# Designing an antibody against a flagellar FlbD family protein

The target is a flagellar FlbD family protein from Bacteria candidate phyla.

Target sequence: MIKLTRLNNHPLVVNCDLIKSIENAPDTVLTLVTGDKIIVRESTEQILERVIEFRRAVLAGLAPSPADLPTVASPAPPAAVKDGDLS

Starting antibody Fv, numbered sequentially along each chain: VH: QVQLVQSGAEVKKPGASVKVSCKASGYNFTTGSINWVRQATGQGLEWMGGMSLSTGRIGYAQKFQGRVTMTTNTAISTAYMELSSLRSEDTAVYYCVRGSLPFSGGYYYYKYDPWGQGTLVTVSS VL: QSVLTQPPSASGTPGQRVTISCSGSSSNIGRYGVSWYQQLPGTAPKLLIYSNNKRASGVPDRFSGSKSGTSASLAIGGLQSEDEADYYCAADAGGAFPSLVFGGGTRLTVL

Modelled complex:
């Protein structure tokens, strides 16, 4: 799921697995696999960046984002904490 | 045409902080990322972290986690890197560099250009 | 201690072809490819090659890159005195945000 912006500035969340194509004409138009078209403010480059960042987050493991991780309650990894972690 | 211009050299004492600025021009600053790379004299390049301008996601290298903060002011197309609790081994040239995806869409690999001119930070007593 | 391994030096004579190697792993070069940077003394790094073998704008075609598995090579044909510089390979090392790792650099001397 990625966050985009409609032309009226209303937020939109899109399932990026359902995007068939992205075109500039002159606004950015998403064509979904259903044939539905959505016009957004983001550029093709921005949408591609968001899709890739989302997929990297999913693949980076199944841990929450760093903002979601508890700052205190993480189990200590065995002994590895000492190596090179002096900064 | 795309250009990153950094703030001037700084001299700091151990324990202080430094904040380096990186002003972008010639492209849409809300695209791509700004990354920070440092180089101690006569040494290699070391990535410190970066920020996506498209999503606001930040990644810090583990070595700098807890000491580095990366922020932006999009109104003036400027990124900042702040490094705290400075030590003599933090003496280095600090670079900002733009990360982006090539436009043709067939490439998922990030491209890193241009680089800022570098900012010398000297940490000495 | 660089994540990517490069020879510390290389040399050649004008007109010669030289290559600079870069050794990584399946988690970086193998998955995300390689890029190459030239650093002239006292200057910022300059992108030469991205996406394994794509030349950056303004880079002469005597610079070429290649990748084989987890290793990469930068080739400089028709060597010129202006090519005397430090050369770094770099790769994405994965993670939710693209983490960037560098080779230790290769000092190229033009004899």
């Amino acid at each position: 799921m990625i966050k985009l912006t409609r032309l009226n500035n209303h937020p939109l969340v899109v399932n990026c697995d359902l995007i068939k194509s992205i075109e500039n004409a002159p606004d950015t138009v998403l064509t979904l696999v259903t044939g539905d078209k959505i016009i957004v403010r983001e550029s093709t480059e921005q949408i591609l960046e968001r899709v890739i960042e989302f997929r990297r987050a999913v693949l980076a493991g199944l841990a929450p984002s760093p903002a979601d991780l508890p700052t205190v309650a993480s189990p200590a990894p065995p002994a590895a904490v000492k190596d090179g972690d002096l900064s | 045409q795309v250009q990153l211009v950094q703030s001037g050299a700084e001299v700091k004492k151990p324990g202080a902080s430094v904040k380096v600025s990186c002003k972008a021009s010639g492209y849409n600053f809300t695209t791509g990322s700004i990354n920070w790379v440092r180089q101690a004299t006569g040494q290699g390049l070391e990535w410190m972290g970066g920020m996506s301008l498209s999503t606001g996601r930040i990644g810090y290298a583990q070595k700098f986690q807890g000491r580095v903060t990366m922020t932006t002011n999009t109104a003036i197309s400027t990124a900042y890197m702040e490094l705290s609790s400075l030590r003599s081994e933090d003496t280095a040239v600090y670079y900002c560099v733009r990360g982006s995806l090539p436009f043709s869409g067939g490439y998922y690999y990030y491209k890193y250009d241009p680089w800022g001119q570098g900012t010398l930070v000297t940490v000495s007593s | 201690q660089s994540v990517l391994t490069q020879p510390p030096s290389a040399s050649g004579t004008p007109g010669q072809r030289v290559t600079i190697s870069c050794s990584g792993s399946s988690s970086n070069i193998g998955r995300y490819g390689v890029s190459w940077y030239q650093q002239l003394p006292g200057t910022a790094p300059k992108l030469l090659i991205y996406s394994n073998n794509k030349r950056a704008s303004g880079v002469p075609d005597r610079f070429s890159g290649s990748k084989s598995g987890t290793s990469a090579s930068l080739a400089i044909g028709g060597l010129q005195s202006e090519d005397e510089a430090d050369y770094y390979c770099a790769a994405d090392a994965g993670g939710a945000f693209p983490s960037l790792v560098f080779g230790g650099g290769t000092r190229l001397t033009v004899l």

Every structure and binding outcome here is a computational prediction, not a measurement.

Step 1. Heavy tyrosine 110, which grazes target Ile52 and Glu53, changes to arginine. Should the binder carry this substitution, its affinity is predicted to fall, so the starting design remains the running best. No reliable pose emerges to explain why.

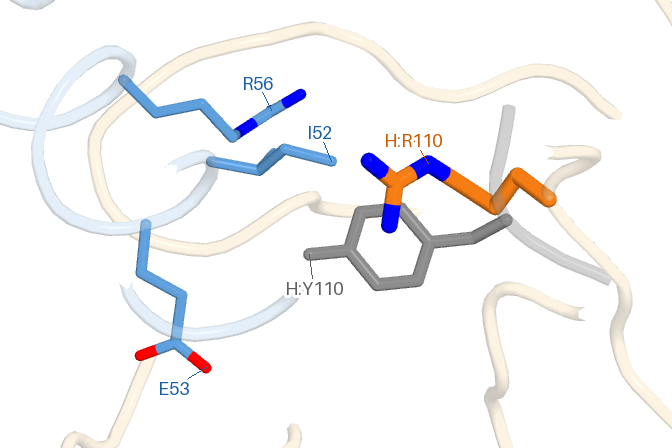
Heavy tyrosine 110 (gray) to arginine (orange), with target Ile52, Glu53 and Arg56 (blue). These views use one predicted model apiece and draw its polar contacts as dashes; the text follows the consensus of the predictions, so the two can differ.

Step 2. Heavy serine 54 changes to asparagine, and heavy proline 102 to valine. The serine rests against target Glu49 and hydrogen-bonds to Arg50, while the proline has no lasting contact. Predicted binding, given both substitutions, rises, and they carry forward. Heavy Asn54 hydrogen-bonds to target Glu49, Arg50 and the Gln46 backbone, whereas heavy Val102 finds no steady partner. An amide both donates and accepts hydrogen bonds, which may explain the gain, though neither substitution is tested alone.

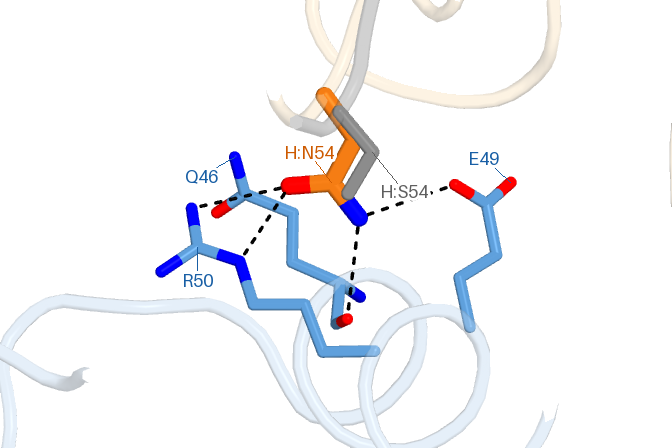
Heavy serine 54 to asparagine, with target Gln46, Glu49 and Arg50.

Step 3. Heavy tyrosine 107 changes to phenylalanine, light glycine 95 to serine, and light phenylalanine 97 to tyrosine. Heavy Tyr107 has no steady contact, light Gly95 makes a backbone hydrogen bond to target Arg56, and light Phe97 brushes that arginine. The variant's predicted affinity sinks far below the running best. It has no dependable pose. Serine may disturb the glycine's backbone geometry, but any of the three could be responsible.

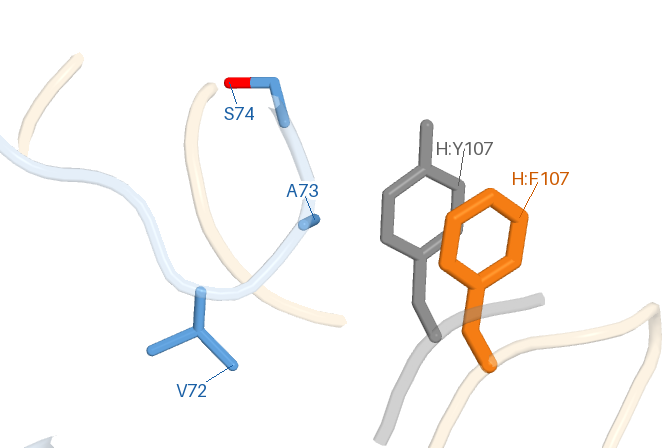
Heavy tyrosine 107 to phenylalanine, with target Val72, Ala73 and Ser74.

Step 4. Heavy asparagine 54, which links target Gln46, Glu49 and Arg50, changes to aspartate. What this does to predicted binding is weaken it, so asparagine stays. In a shifted pose, aspartate forms a salt bridge with target Arg50 but sits close to the negative Glu49. That repulsion plausibly outweighs the new attraction.

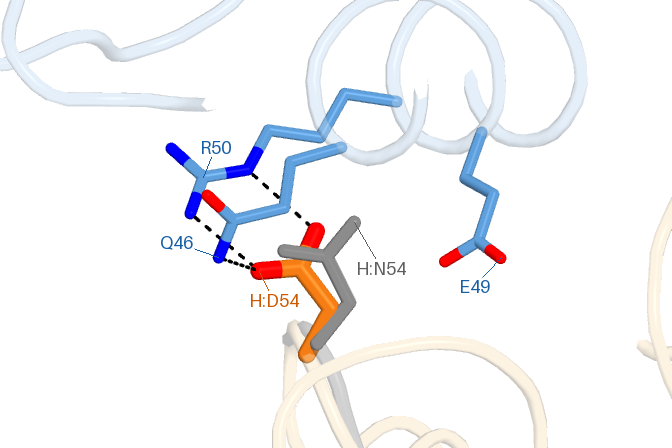
Heavy asparagine 54 to aspartate, with target Gln46, Glu49 and Arg50.

Step 5. Heavy asparagine 54, with those same partners, changes to tyrosine. Applied to the running best, this is predicted to be highly detrimental to binding. The variant cannot be placed reliably, but the ring may be too bulky to reproduce the amide's hydrogen bonds.

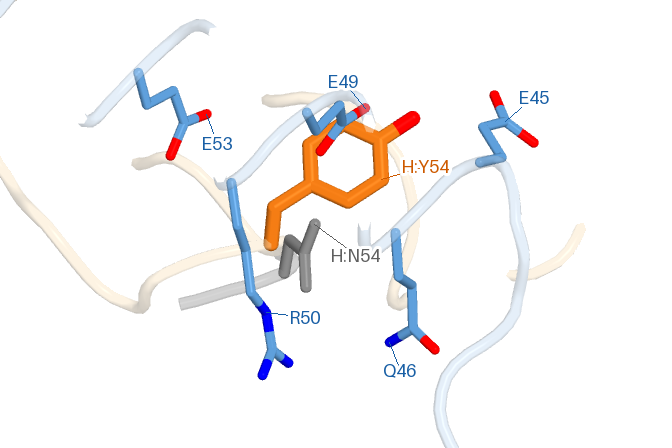
Heavy asparagine 54 to tyrosine, with target Gln46, Glu49, Arg50 and Glu53.

Step 6. The binder is altered by heavy threonine 31 to aspartate and heavy asparagine 54 to serine. Both old residues touch target Gln46, and the asparagine also bonds to Glu49 and Arg50. The modelled grip is thereby greatly loosened, and neither substitution is kept. No trustworthy pose results. Aspartate may be repelled by target Glu45, and losing the amide may add to the cost.

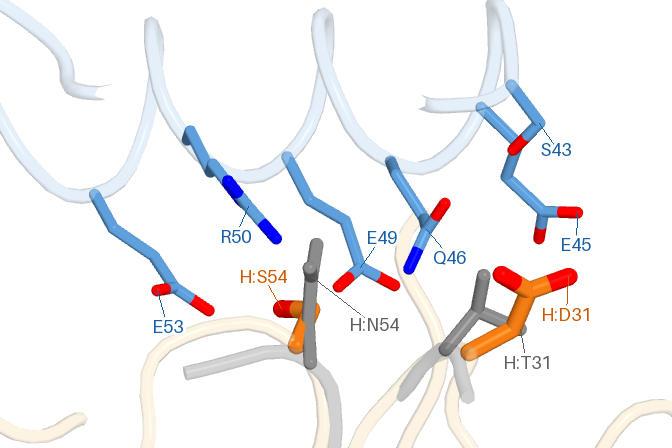
Heavy threonine 31 to aspartate and asparagine 54 to serine, with target Glu45, Gln46, Glu49 and Arg50.

Step 7. On the heavy chain, threonine 30 changes to asparagine, threonine 31 to valine, and serine 100 to lysine. Thr30 makes a backbone hydrogen bond to target Gln46, Thr31 leans on that glutamine, and Ser100 has no stable partner. Should the binder carry all three, its affinity is expected to rise, making this the running best. Heavy Asn30 keeps the backbone bond, heavy Val31 covers target Glu45 and Gln46, and heavy Lys100 just reaches Glu45. Broader packing and complementary charge may both help, but their shares cannot be separated.

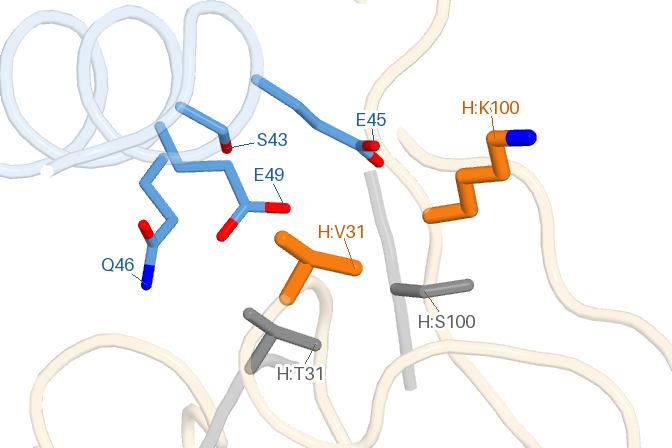
Heavy threonine 31 to valine and serine 100 to lysine, with target Glu45, Gln46 and Glu49.

Step 8. Heavy phenylalanine 103, currently without a steady target contact, changes to glutamine. Computed binding, given this substitution, stays about level, and phenylalanine is retained. Glutamine finds no lasting partner either, which probably explains the tolerance.

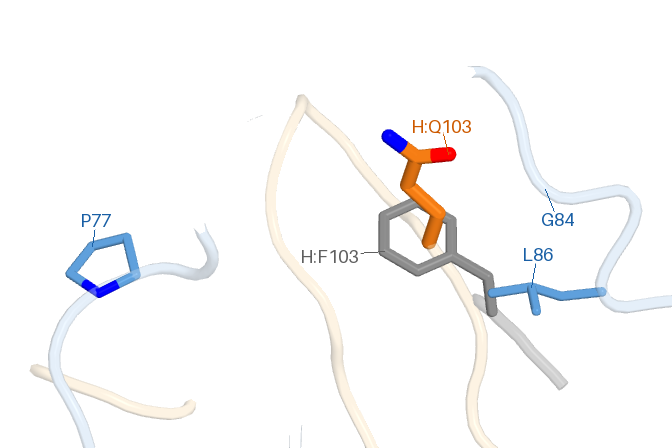
Heavy phenylalanine 103 to glutamine, with target Pro77, Gly84 and Leu86.

Step 9. Light alanine 96, which skims target Arg56, Ala57 and Ala60, changes to tyrosine. The variant's predicted affinity stays roughly level with the running best, so alanine remains. The new ring settles against target Ala57 and heavy Phe103 meets target Pro77, but light Tyr32 leaves target Arg56. These changes may cancel out.

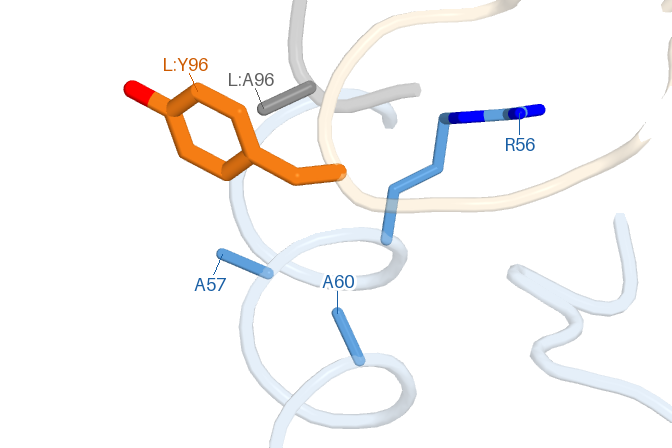
Light alanine 96 to tyrosine, with target Arg56, Ala57 and Ala60.

Step 10. Light tyrosine 32, which lies against target Arg56, changes to serine. What this does to modelled binding is leave it much as it is, and tyrosine stays. Serine makes no steady contact, while light Arg31 picks up target Val72. The ring's packing appears dispensable or easily compensated.

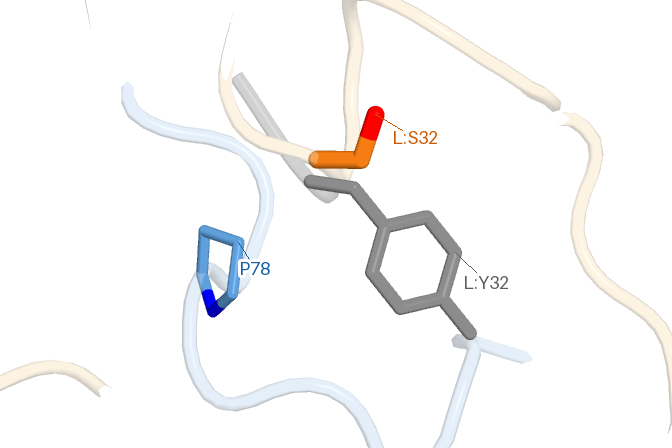
Light tyrosine 32 to serine, with target Pro78.

Step 11. Heavy valine 31 reverts to threonine, and heavy asparagine 54 to serine. The valine covers target Glu45 and Gln46, and the asparagine bonds to Gln46, Glu49 and Arg50. Applied together, these substitutions are predicted to be strongly detrimental, and both are discarded. Threonine still touches Glu45 and serine still bonds to Glu49 and Arg50, but neither holds Gln46. That loss is a likely cause, though it cannot be pinned on either position.

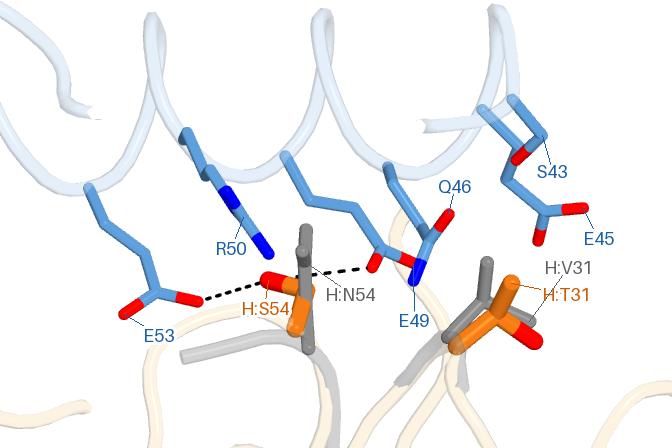
Heavy valine 31 to threonine and asparagine 54 to serine, with target Glu45, Gln46, Glu49 and Arg50.

Step 12. The binder is altered by heavy glycine 32 to lysine, replacing a residue whose backbone hydrogen-bonds to target Glu49. Its predicted grip is sharply loosened, so glycine stays. Lysine forms a salt bridge with target Glu45, but the Glu49 bond disappears, as do heavy Asn30's bond to Gln46 and heavy Val31's packing against Glu45. The long side chain probably displaces this closely fitted loop.

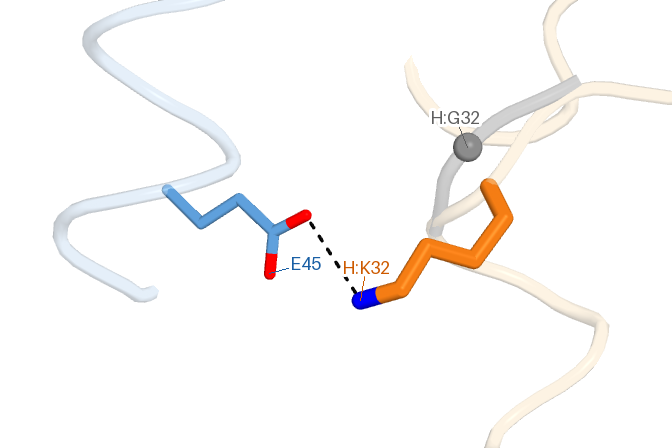
Heavy glycine 32 to lysine, with target Glu45.

Step 13. Heavy tyrosine 109, a CDR-H3 residue with no lasting target contact, changes to alanine. Should the binder carry this substitution, its computed affinity will rise, and it joins the running best. Alanine makes no steady contact either, but the pose shifts: heavy Lys100 forms a salt bridge with target Glu45, and light Ala96 meets target Ala57. Removing the ring may let the loops seat better.

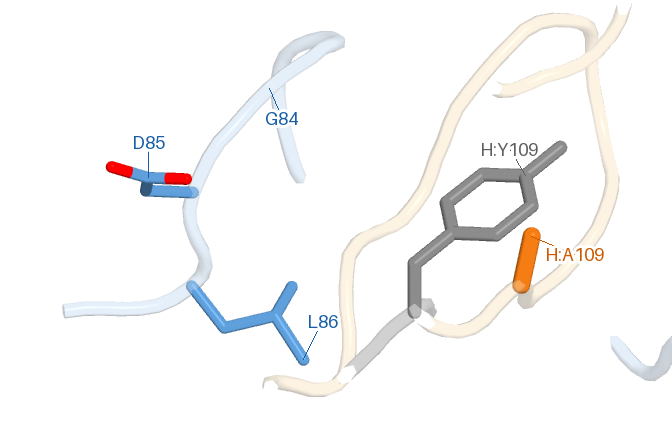
Heavy tyrosine 109 to alanine, with target Gly84, Asp85 and Leu86.

Step 14. Light arginine 31, which rests on target Leu69, changes to tryptophan. Predicted binding, given this substitution, drops, and arginine is kept. Tryptophan finds no stable partner, heavy Arg57 loses its salt bridge with target Glu53, and light Ala96 leaves target Ala57. The rigid ring may nudge the antibody into a poorer pose.

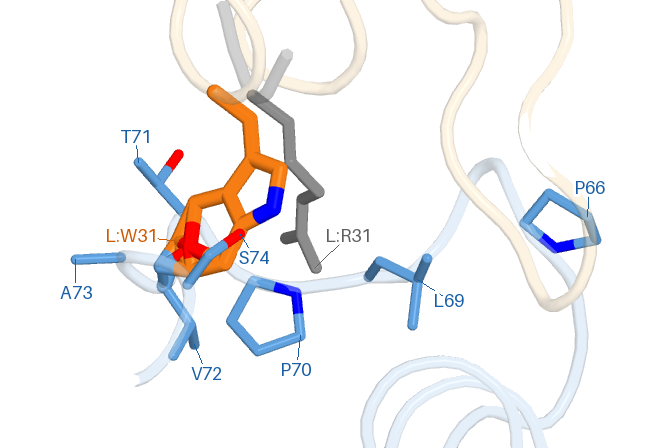
Light arginine 31 to tryptophan, with target Pro66, Leu69, Pro70 and Val72.

Step 15. Heavy valine 102 changes to asparagine, and light aspartate 92 to tryptophan. The valine touches target Gly84, and the aspartate forms a salt bridge with target Arg56. This variant's expected affinity sinks far below the running best, and it is set aside. Losing the salt bridge is a plausible cause, but with paired substitutions and no reliable pose, that remains an inference.

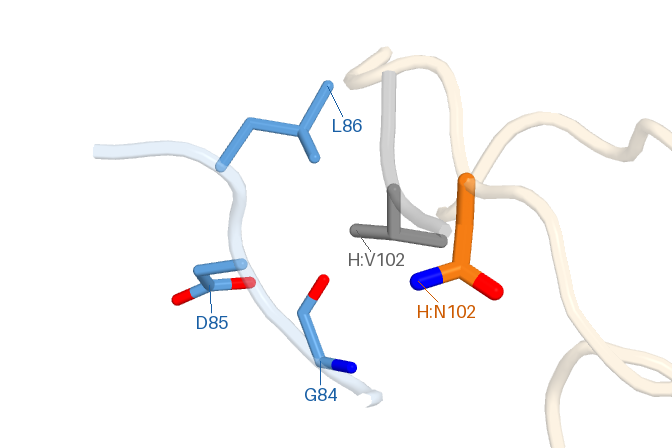
Heavy valine 102 to asparagine, with target Gly84, Asp85 and Leu86.

The overall best is the design from step 13, carrying heavy Asn30, Val31, Asn54, Lys100, Val102 and Ala109 with an unchanged light chain. It is predicted to bind far better than the start, and its interface is modelled with moderate confidence.

Final sequence: VH: QVQLVQSGAEVKKPGASVKVSCKASGYNFNVGSINWVRQATGQGLEWMGGMSLNTGRIGYAQKFQGRVTMTTNTAISTAYMELSSLRSEDTAVYYCVRGKLVFSGGYYAYKYDPWGQGTLVTVSS VL: QSVLTQPPSASGTPGQRVTISCSGSSSNIGRYGVSWYQQLPGTAPKLLIYSNNKRASGVPDRFSGSKSGTSASLAIGGLQSEDEADYYCAADAGGAFPSLVFGGGTRLTVL

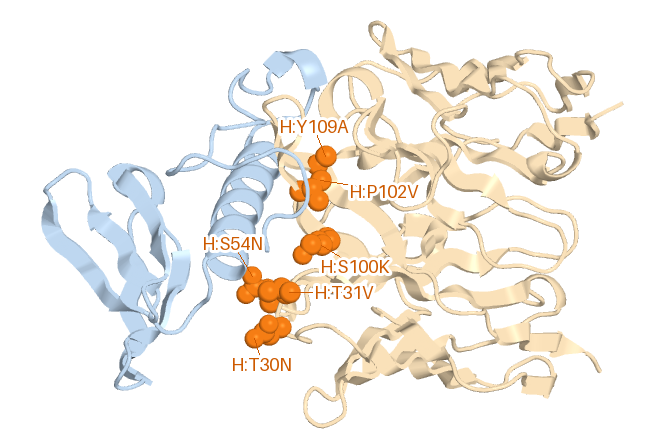
The final complex, with the target pale blue, the binder pale orange and the substituted side chains as orange spheres.

The predictions favor a binder fitted closely to the target's charged helix, from Glu45 to Ala57. On the heavy chain, they favor glycine at 32 for a backbone bond to target Glu49, and a neutral amide at 54 to link Gln46, Glu49 and Arg50. A compact nonpolar residue at heavy 31 and a positive one at heavy 100 appear to suit the Glu45 end, though they arrive together.

Further along the modelled helix, heavy Leu101 and Tyr108 cover target Ile52, heavy Thr55 and Arg57 engage target Glu53, and light Asp92 and Gly95 hold target Arg56. CDR-H3 also meets the target's tail, although the ring at heavy 103 seems dispensable when tested, as does that at light 32. A small residue at heavy 109 seems to help indirectly.

The predictions disfavor negative charge or a large ring at heavy 54, lysine at heavy 32, arginine at heavy 110 and tryptophan at light 31. More tentatively, they argue against disturbing light 92 and 95. A new salt bridge appears to be a poor trade when it brings like charges together or costs backbone hydrogen bonds.